# Side-chain requirements of an antibody Fv modelled against glutamate 5-kinase

The target is glutamate 5-kinase: MGYIQDKINAKVPKAFDGKLSDAVRRFTGSREIAGEYDPVTGSSTTTVAYSGRGVFSGYSVQEVDDQHIRRTDVKLSGVLQNELILDADQAPATPKVDDTIDGMLVVNVGQDPAKATWTIQLRRP

The starting Fv, with each chain numbered sequentially: VH: QVQLVQSGAEVKKPGASVKVSCKAFGYTFTKYEIHWVRQAPGQGLEWVGWIYPNTGLTNYAQKFQGRVTMTRDTSISTAYMELSRLRSDDTAVYYCARYPHGKNALDIWGQGTMVTVSS VL: DIQMTQSPSSVSASVGDRVTIACRASESVLTLLNWYQQRPGKAPQLLIYAASKLQSGVPSRFSGSGSGTDFTLTINSLQPEDFATYYCQQYQRDPSTFGGGTKLEIK

A model of the two together, with the target as the first chain:
């Protein structure tokens, strides 16, 4: 399972680069960072926002295990690491568990062996 | 002052190629996608594709696939669009425009380059 | 591809009028929808991004609203410089697509 999945993850973005363009869509993500109260905003959190593009799909029956991957979870794949960009300064972003992407909770973040792409597991609220 | 300055007008015969340049000023060229949009006389806007100067990655509208090539030279902050095997319906003004990911919009446009294809 | 349908294709109005322009996407684009103004002989200029956010330097008489598939651009108290063609654009997915345009003319 892990070895075969890692090989697929490493090759899929490169092999389908031009052909996956029709399935690729843009998305936005955010993270709330707890901190000291800011009287200007009236809030004790700061939002970090980022943008990227990738392919949204379901998980197969073979991938679902009823503990970590649910049948209703969404797989966001093919996210190039150099194209996931912080909104504030256009610098590269790193997605993390508990981020929100297009209204869904980030439950897991994986990488291909070459560290070229992110694969992100999303969960509906 | 952020701006994009494009090369001058071109007149071409059918079957030829044209290469339009787009030079960026006043911002970090590699941090923003450059999109190309064309407009035939009296017509609306048509998206051609984009290039991300940081990586050189491109994506083209299917209509132009195989005929368009987008490149960049980061040392002079310049993007290029080359369209080959020109035909009369390629006559249009070609615009480059900057795409900041935080806005997800074309926030700065070049002045446009008229390309006329006539026999 | 996501088709963008703009209406009306043209409208005649007087200085001081309120005008509303509609844009409909063939499938949801969330709020990834922009509005551009193009004056005759000029490049397009960004007016509204993310459906409702005003670009820097754009007068407050312009506003945008909507999400999903149905969007509007509203221009309050038209000024002489507002007579132009207006385009919506989605960027949810490549190819990015524009509406057919709405030409706003002086009555």
């Amino acid at each position: 399972m892990g070895y075969i999945q890692d090989k697929i993850n490493a090759k899929v973005p490169k092999a389908f680069d031009g052909k996956l363009s029709d399935a690729v869509r843009r998305f936005t993500g955010s993270r709330e960072i707890a901190g000291e109260y800011d009287p200007v905003t009236g809030s004790s959190t700061t939002t970090v926002a980022y943008s990227g593009r990738g392919v949204f799909s379901g998980y197969s029956v073979q991938e679902v295990d009823d503990q970590h991957i649910r049948r209703t979870d969404v797989k966001l794949s093919g996210v190039l690491q150099n194209e996931l960009i912080l909104d504030a300064d256009q610098a590269p972003a790193t997605p993390k568990v508990d981020d929100t992407i297009d209204g869904m909770l980030v439950v897991n973040v994986g990488q291909d062996p070459a560290k070229a792409t992110w694969t992100i597991q999303l969960r509906r609220p | 002052q952020v701006q994009l300055v494009q090369s001058g007008a071109e007149v071409k015969k059918p079957g030829a190629s044209v290469k339009v340049s787009c030079k960026a000023f006043g911002y970090t060229f590699t941090k923003y996608e450059i999109h190309w949009v064309r407009q035939a006389p009296g017509q609306g806007l048509e998206w051609v594709g984009w290039i991300y100067p940081n990586t050189g990655l491109t994506n083209y509208a299917q209509k132009f696939q195989g005929r368009v090539t987008m490149t960049r030279d980061t040392s002079i902050s310049t993007a290029y669009m080359e369209l080959s095997r020109l035909r009369s319906d390629d006559t249009a003004v070609y615009y480059c425009a900057r795409y900041p990911h935080g806005k997800n919009a074309l926030d700065i446009w070049g002045q446009g380059t008229m390309v006329t294809v006539s026999s | 591809d996501i088709q963008m349908t703009q209406s009306p294709s043209s409208v005649s109005a007087s200085v001081g009028d309120r005008v509303t322009i509609a844009c409909r996407a063939s499938e949801s684009v969330l709020t990834l929808l922009n509005w551009y103004q193009q004056r005759p002989g000029k490049a397009p200029q960004l007016l509204i991004y993310a459906a409702s956010k005003l670009q820097s330097g754009v007068p407050s008489r312009f506003s945008g609203s909507g999400s999903g598939t149905d969007f509007t651009l509203t221009i309050n108290s038209l000024q002489p410089e507002d007579f132009a063609t207006y385009y919506c654009q989605q960027y949810q997915r490549d190819p990015s697509t524009f509406g057919g345009g709405t030409k706003l003319e002086i009555k």

All structures and binding outcomes below are computational predictions, and none has been measured.

## 1. H:Leu57→Lys

The mutant H:Leu57→Lys ranks lower than the starting design, which remains the baseline. (H: and L: mark the binder's heavy and light chains; target residues have no prefix.) The CDR-H2 leucine lightly touches Asp17, Arg53, Leu80 and Glu83. The lysine mutant cannot be placed reliably, so how its charge meets this mixed surface is unclear.

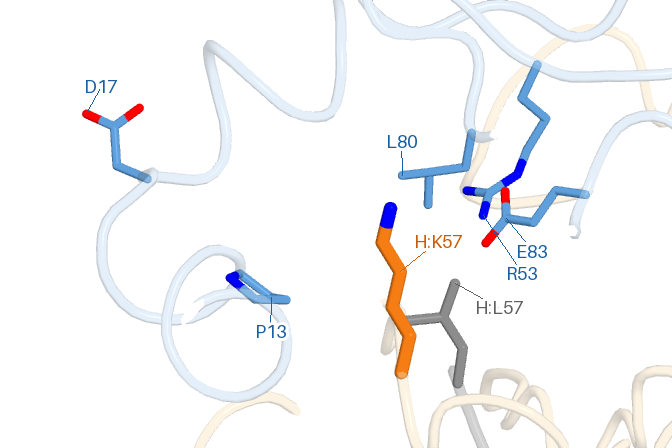
H:Leu57→Lys, with the old side chain in gray, the new in orange, and target residues including Asp17, Arg53, Leu80 and Glu83 in blue. Here and below, any dashes link polar atoms that lie close in one sampled model; the discussion ignores those that don't recur across predictions.

## 2. H:Lys31→His

In CDR-H1, H:Lys31→His is computed to be unfavorable. The lysine hydrogen-bonds to the backbone of Asp89 and rests against Gln90. A shorter, stiffer histidine may lack the necessary reach, although no dependable pose confirms this.

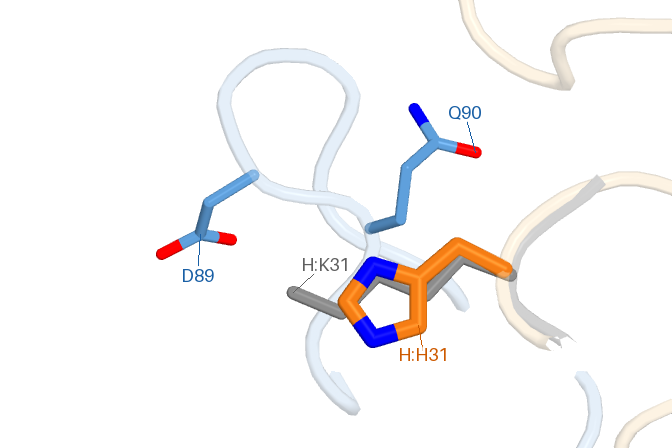
H:Lys31→His beside target residues Asp89 and Gln90.

## 3. H:Asn104→Met

H:Asn104→Met ranks lower than the baseline. This CDR-H3 asparagine only grazes Thr28 and Ser51, and the mutant's placement is uncertain, so the contacts do not explain the loss.

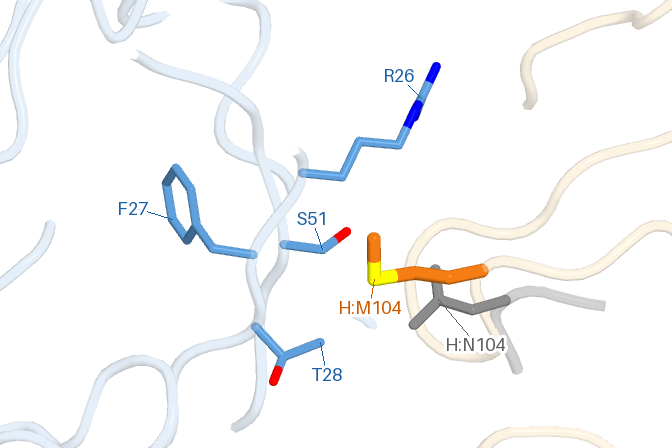
H:Asn104→Met with target residues Arg26, Phe27, Thr28 and Ser51.

## 4. H:His101→Ile

The CDR-H3 mutation H:His101→Ile is computed to be unfavorable. The histidine lies against Ile85 and uses its backbone to hydrogen-bond with Ser51 and Gln90. A β-branched, nonpolar residue might disturb that arrangement, but the mutant yields no trustworthy pose.

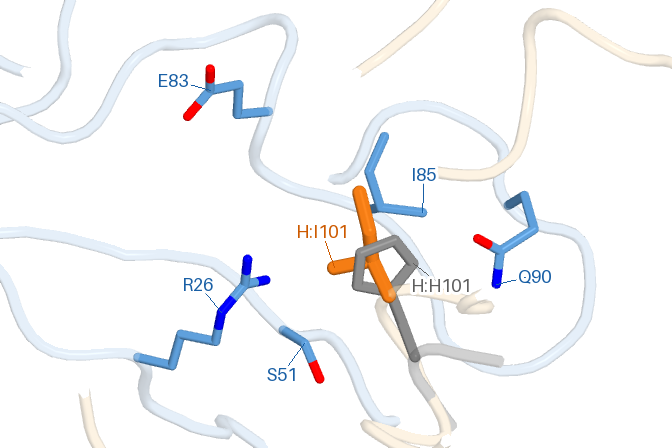
H:His101→Ile among target residues including Ser51, Ile85 and Gln90.

## 5. L:Leu32→Tyr

L:Leu32→Tyr ranks higher and becomes the baseline. Whereas the CDR-L1 leucine scarcely reaches Arg26, tyrosine packs against Arg26, Phe27, Thr28 and Asp102. It also hydrogen-bonds to Asp102 and to both the side chain and backbone of Thr28. The gain probably comes from pairing a broad ring, which covers the target strand, with a hydroxyl suited to the polar groups beside it.

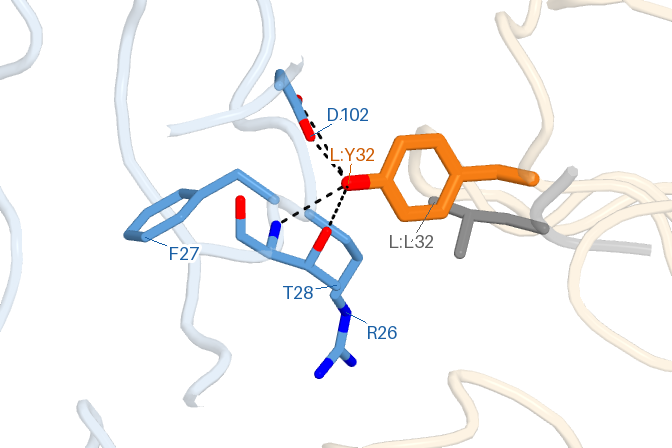
L:Leu32→Tyr with target residues Arg26, Phe27, Thr28 and Asp102.

## 6. H:His101→Asn

H:His101→Asn ranks about level with the baseline and is not retained. Histidine's contact with Ile85 and its backbone hydrogen bond to Ser51 give way to packing against Ser51 and a hydrogen bond to Gln90. Elsewhere, L:Asp1 approaches the like-charged Asp22. A polar replacement seems able to find compensating partners here, which may be why asparagine is tolerated and isoleucine is not.

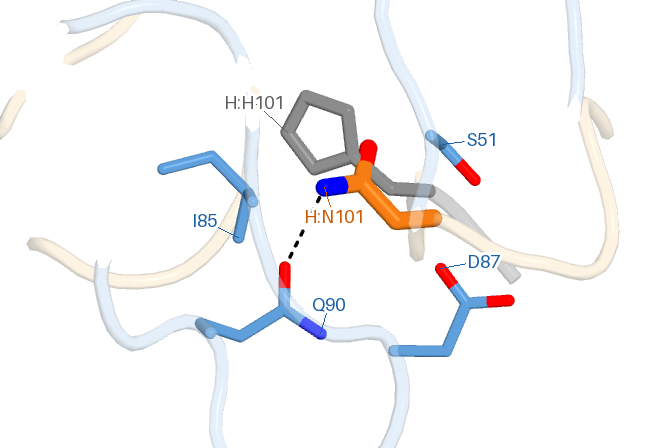
H:His101→Asn near target Ser51, Ile85, Asp87 and Gln90, with the old binder superposed on the new pose.

## 7. L:Gln92→Gly

With L:Gln92→Gly, the design ranks far lower. The CDR-L3 glutamine forms a main-chain hydrogen bond with the backbone of Arg26. Glycine could in principle keep this bond, so the penalty may reflect a loop too flexible to hold it in register. The mutant has no reliable pose to test that idea.

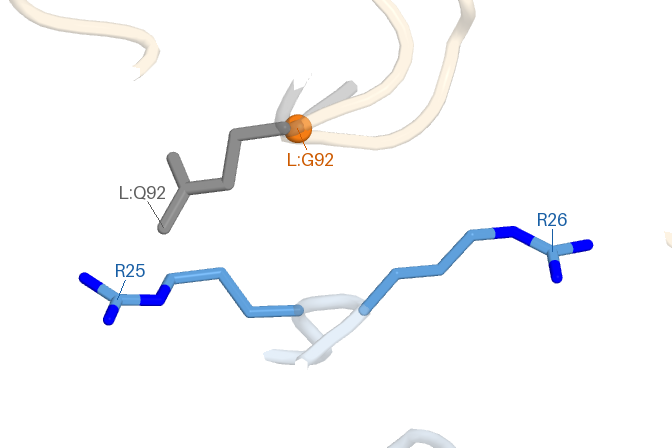
L:Gln92→Gly next to target residues Arg25 and Arg26.

## 8. H:Leu57→Trp

H:Leu57→Trp is computed to be roughly neutral, and leucine stays. In place of glancing contacts with Arg53, Leu80 and Glu83, the indole packs against Asn9, Pro13, Leu80 and Glu83, while L:Asp1 again nears Asp22. The site apparently accepts a large hydrophobic residue more readily than lysine, but the added packing brings no clear benefit.

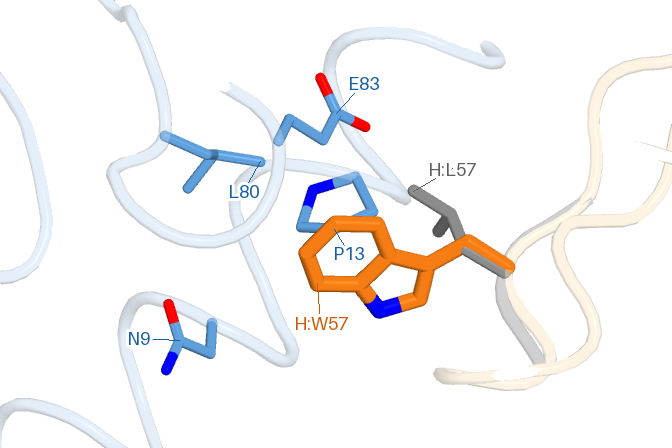
H:Leu57→Trp with target Asn9, Pro13, Leu80 and Glu83, the old binder overlaid on the new pose.

## 9. L:Tyr32→Asn

L:Tyr32→Asn is computed to be strongly unfavorable. The mutant cannot be positioned with confidence, but asparagine is probably too short to reproduce tyrosine's hydrogen bonds to Thr28 and Asp102, and it has no ring to lay against Arg26 and Phe27. Polarity alone appears insufficient.

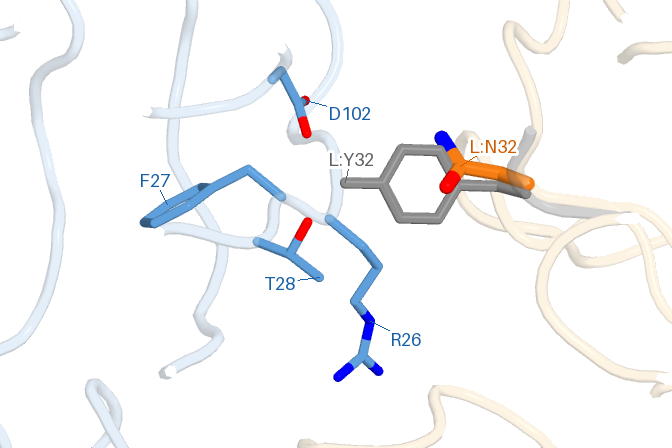
L:Tyr32→Asn near target Arg26, Phe27, Thr28 and Asp102, with the mutant superposed on the baseline pose.

## 10. H:Asn54→Leu

The ranking is essentially unchanged by H:Asn54→Leu, which is not carried forward. The CDR-H2 asparagine just brushes Asn82, and leucine makes no consistent contact, suggesting that the position contributes little to the interface.

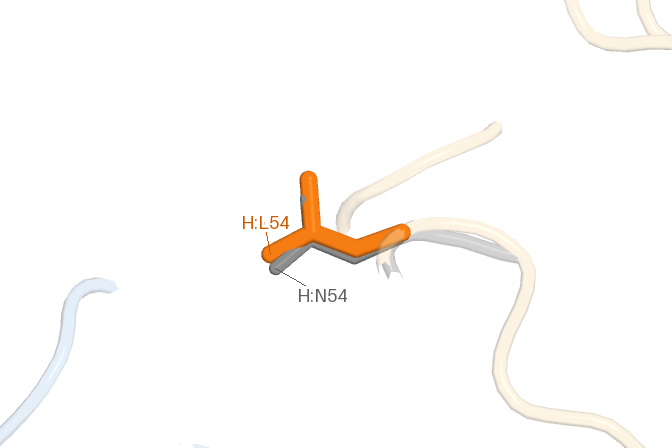
H:Asn54→Leu, with the old binder overlaid on the new pose and no target residue close enough to draw.

## 11. L:Arg93→Val

L:Arg93→Val is computed to be favorable and joins the baseline. The CDR-L3 arginine packs against the target's Arg25, bringing positive charges together. Valine keeps the packing without the charge, and L:Glu27 gains a salt bridge to Arg25. Relief of repulsion and the new ion pair plausibly account for the improvement.

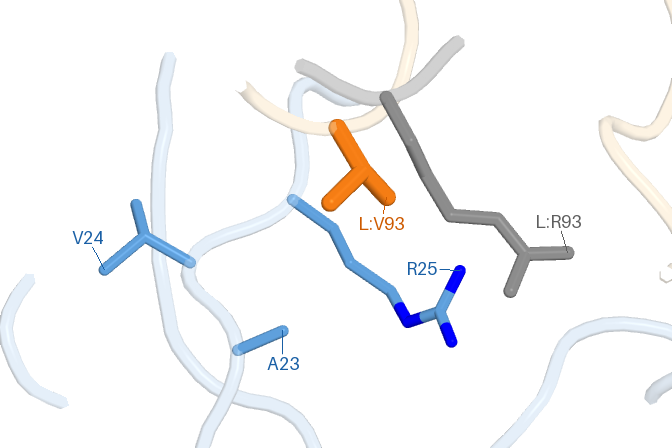
L:Arg93→Val beside target residues Ala23, Val24 and Arg25.

## 12. L:Leu30→Arg

The mutant L:Leu30→Arg ranks lower. The CDR-L1 leucine sits against Asp17 and Asp102, yet arginine pairs with neither and only skims Asp102. L:Tyr32 also loses packing and a hydrogen bond with Thr28. These losses seem to outweigh new contacts between L:Tyr32 and Arg26 and, through a salt bridge, between L:Asp94 and Arg53.

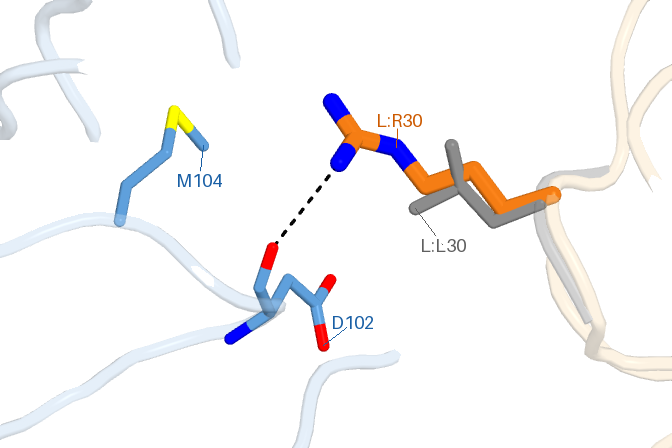
L:Leu30→Arg near target Asp102 and Met104, with the old binder superposed on the new pose.

## 13. H:Tyr99→Val

H:Tyr99→Val ranks about the same as the baseline, which keeps its tyrosine. Valine gives up the CDR-H3 ring's packing against Arg26, and H:Tyr32 loses contact with Gln90. Meanwhile, H:His101 exchanges its hydrogen bond to Gln90 for packing and gains hydrogen bonds to the backbones of Ser51 and Ile85, which may compensate.

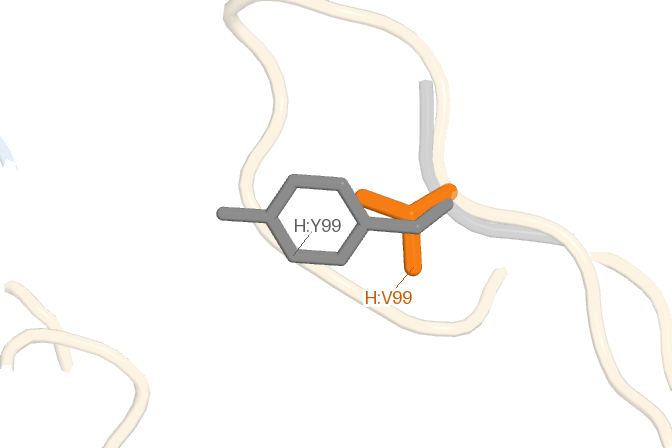
H:Tyr99→Val, with the old binder overlaid on the new pose and no target residue within drawing range.

## 14. L:Tyr32→Leu

The reversion L:Tyr32→Leu ranks far lower. Leucine packs only against Arg26, forfeiting tyrosine's contacts with Phe27, Thr28 and Asp102, including the hydrogen bonds. Hydrophobic bulk alone appears a poor match for this partly polar patch.

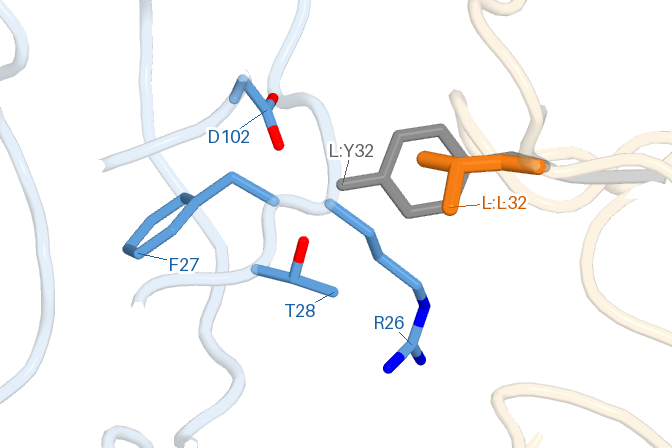
L:Tyr32→Leu with target residues Arg26, Phe27, Thr28 and Asp102.

## 15. L:Tyr32→Arg

L:Tyr32→Arg is computed to be unfavorable. Arginine keeps the Phe27 packing, hydrogen-bonds to the Arg26 backbone and forms a salt bridge with Asp102, but abandons Thr28. Among other shifts, L:Leu30 leaves Asp102 and H:His101 loses its hydrogen bond to Gln90, while H:Thr55 meets Asn82 and L:Asp94 pairs with Arg53. Arginine's length and polar tip may partly replace tyrosine, consistent with a smaller penalty than for leucine or asparagine.

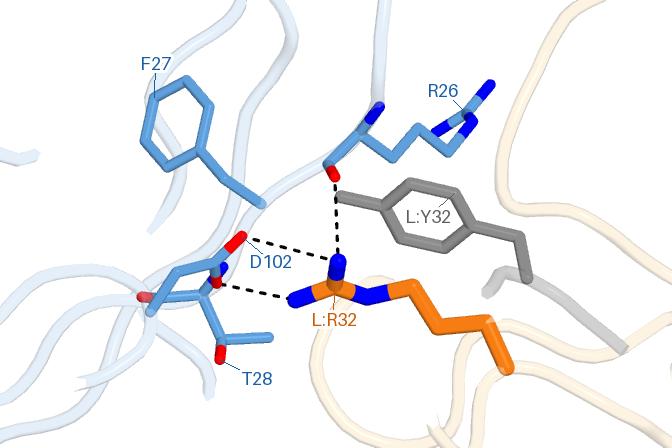
L:Tyr32→Arg with target residues Arg26, Phe27, Thr28 and Asp102.

## 16. L:Tyr91→Thr

L:Tyr91→Thr ranks higher and is carried forward. Both residues at this CDR-L3 position make only marginal contact with Arg26, and H:His101 loses its hydrogen bond to Gln90. The contacts therefore do not account for the gain.

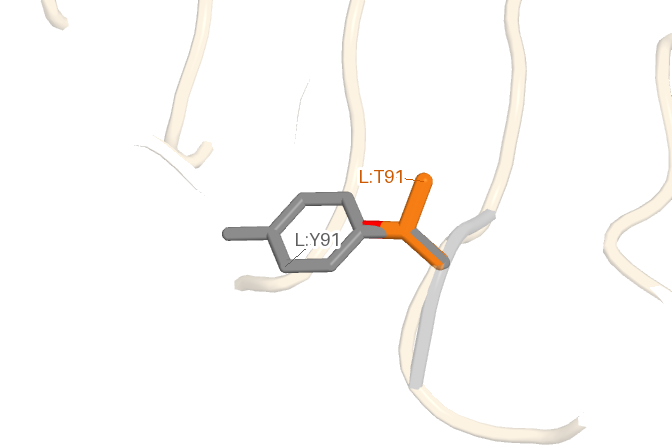
L:Tyr91→Thr, with the old binder superposed on the new pose and no target residue near enough to show.

## 17. H:Tyr99→Glu

H:Tyr99→Glu is computed to be strongly unfavorable. In the current baseline, tyrosine both packs against Arg26 and hydrogen-bonds to it; glutamate substitutes a salt bridge. H:His101 loses its backbone hydrogen bond to Ser51, gaining one to the Ile85 backbone and packing against Asp87 and Gln90. Because valine is tolerated in the preceding baseline, loss of the ring is unlikely to be the whole cause. Desolvating a carboxylate beside an arginine already paired with H:Glu33 may cost more than the bridge returns.

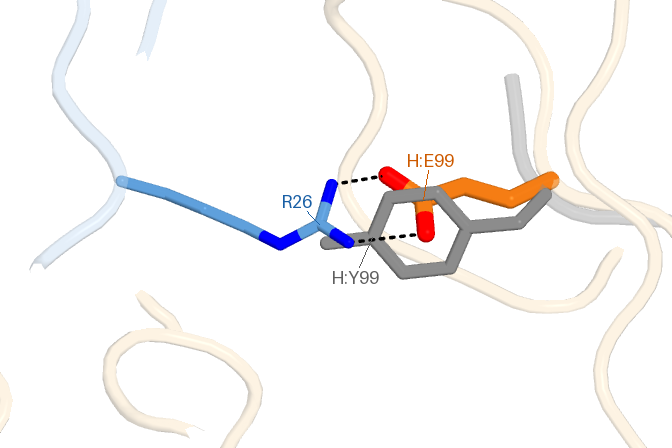
H:Tyr99→Glu beside target Arg26, with the old binder overlaid on the new pose.

## The final design and what the predictions favor

The best design, L:Leu32→Tyr + L:Tyr91→Thr + L:Arg93→Val, ranks far higher than the start, and its interface is predicted with moderate confidence.

Its sequence: VH: QVQLVQSGAEVKKPGASVKVSCKAFGYTFTKYEIHWVRQAPGQGLEWVGWIYPNTGLTNYAQKFQGRVTMTRDTSISTAYMELSRLRSDDTAVYYCARYPHGKNALDIWGQGTMVTVSS VL: DIQMTQSPSSVSASVGDRVTIACRASESVLTYLNWYQQRPGKAPQLLIYAASKLQSGVPSRFSGSGSGTDFTLTINSLQPEDFATYYCQQTQVDPSTFGGGTKLEIK

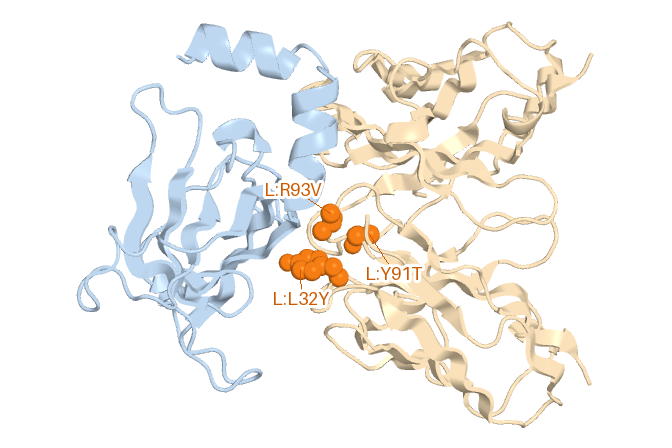
The final complex, with the target in pale blue, the binder in pale orange and the side chains that differ from the start as orange spheres.

The predictions favor a binder that engages the target strand from Arg25 to Thr28, together with Asp102. The clearest preference is for L:Tyr32, whose combination of ring and hydroxyl is not matched by leucine, asparagine or arginine. L:Gln92 pairs with the Arg26 backbone, while Arg25 is best met by uncharged L:Val93 and acidic L:Glu27. H:Glu33 and H:Tyr99 also engage Arg26, and nearby L:Thr91 is preferred to tyrosine for reasons the contacts leave open.

Around this core, the models favor L:Leu30 against Asp102, H:Lys31 beside Gln90, and a polar residue, histidine or asparagine, at H:101 near Ser51. H:Trp50 rests on Arg53, and H:57 accepts leucine or tryptophan against Glu83.

The substitutions to avoid include glycine at L:92, isoleucine at H:101, histidine at H:31, methionine at H:104 and arginine at L:93. Added charge also needs caution: lysine at H:57, arginine at L:30 or L:32 and glutamate at H:99 all rank lower, even though each site lies near an oppositely charged target residue.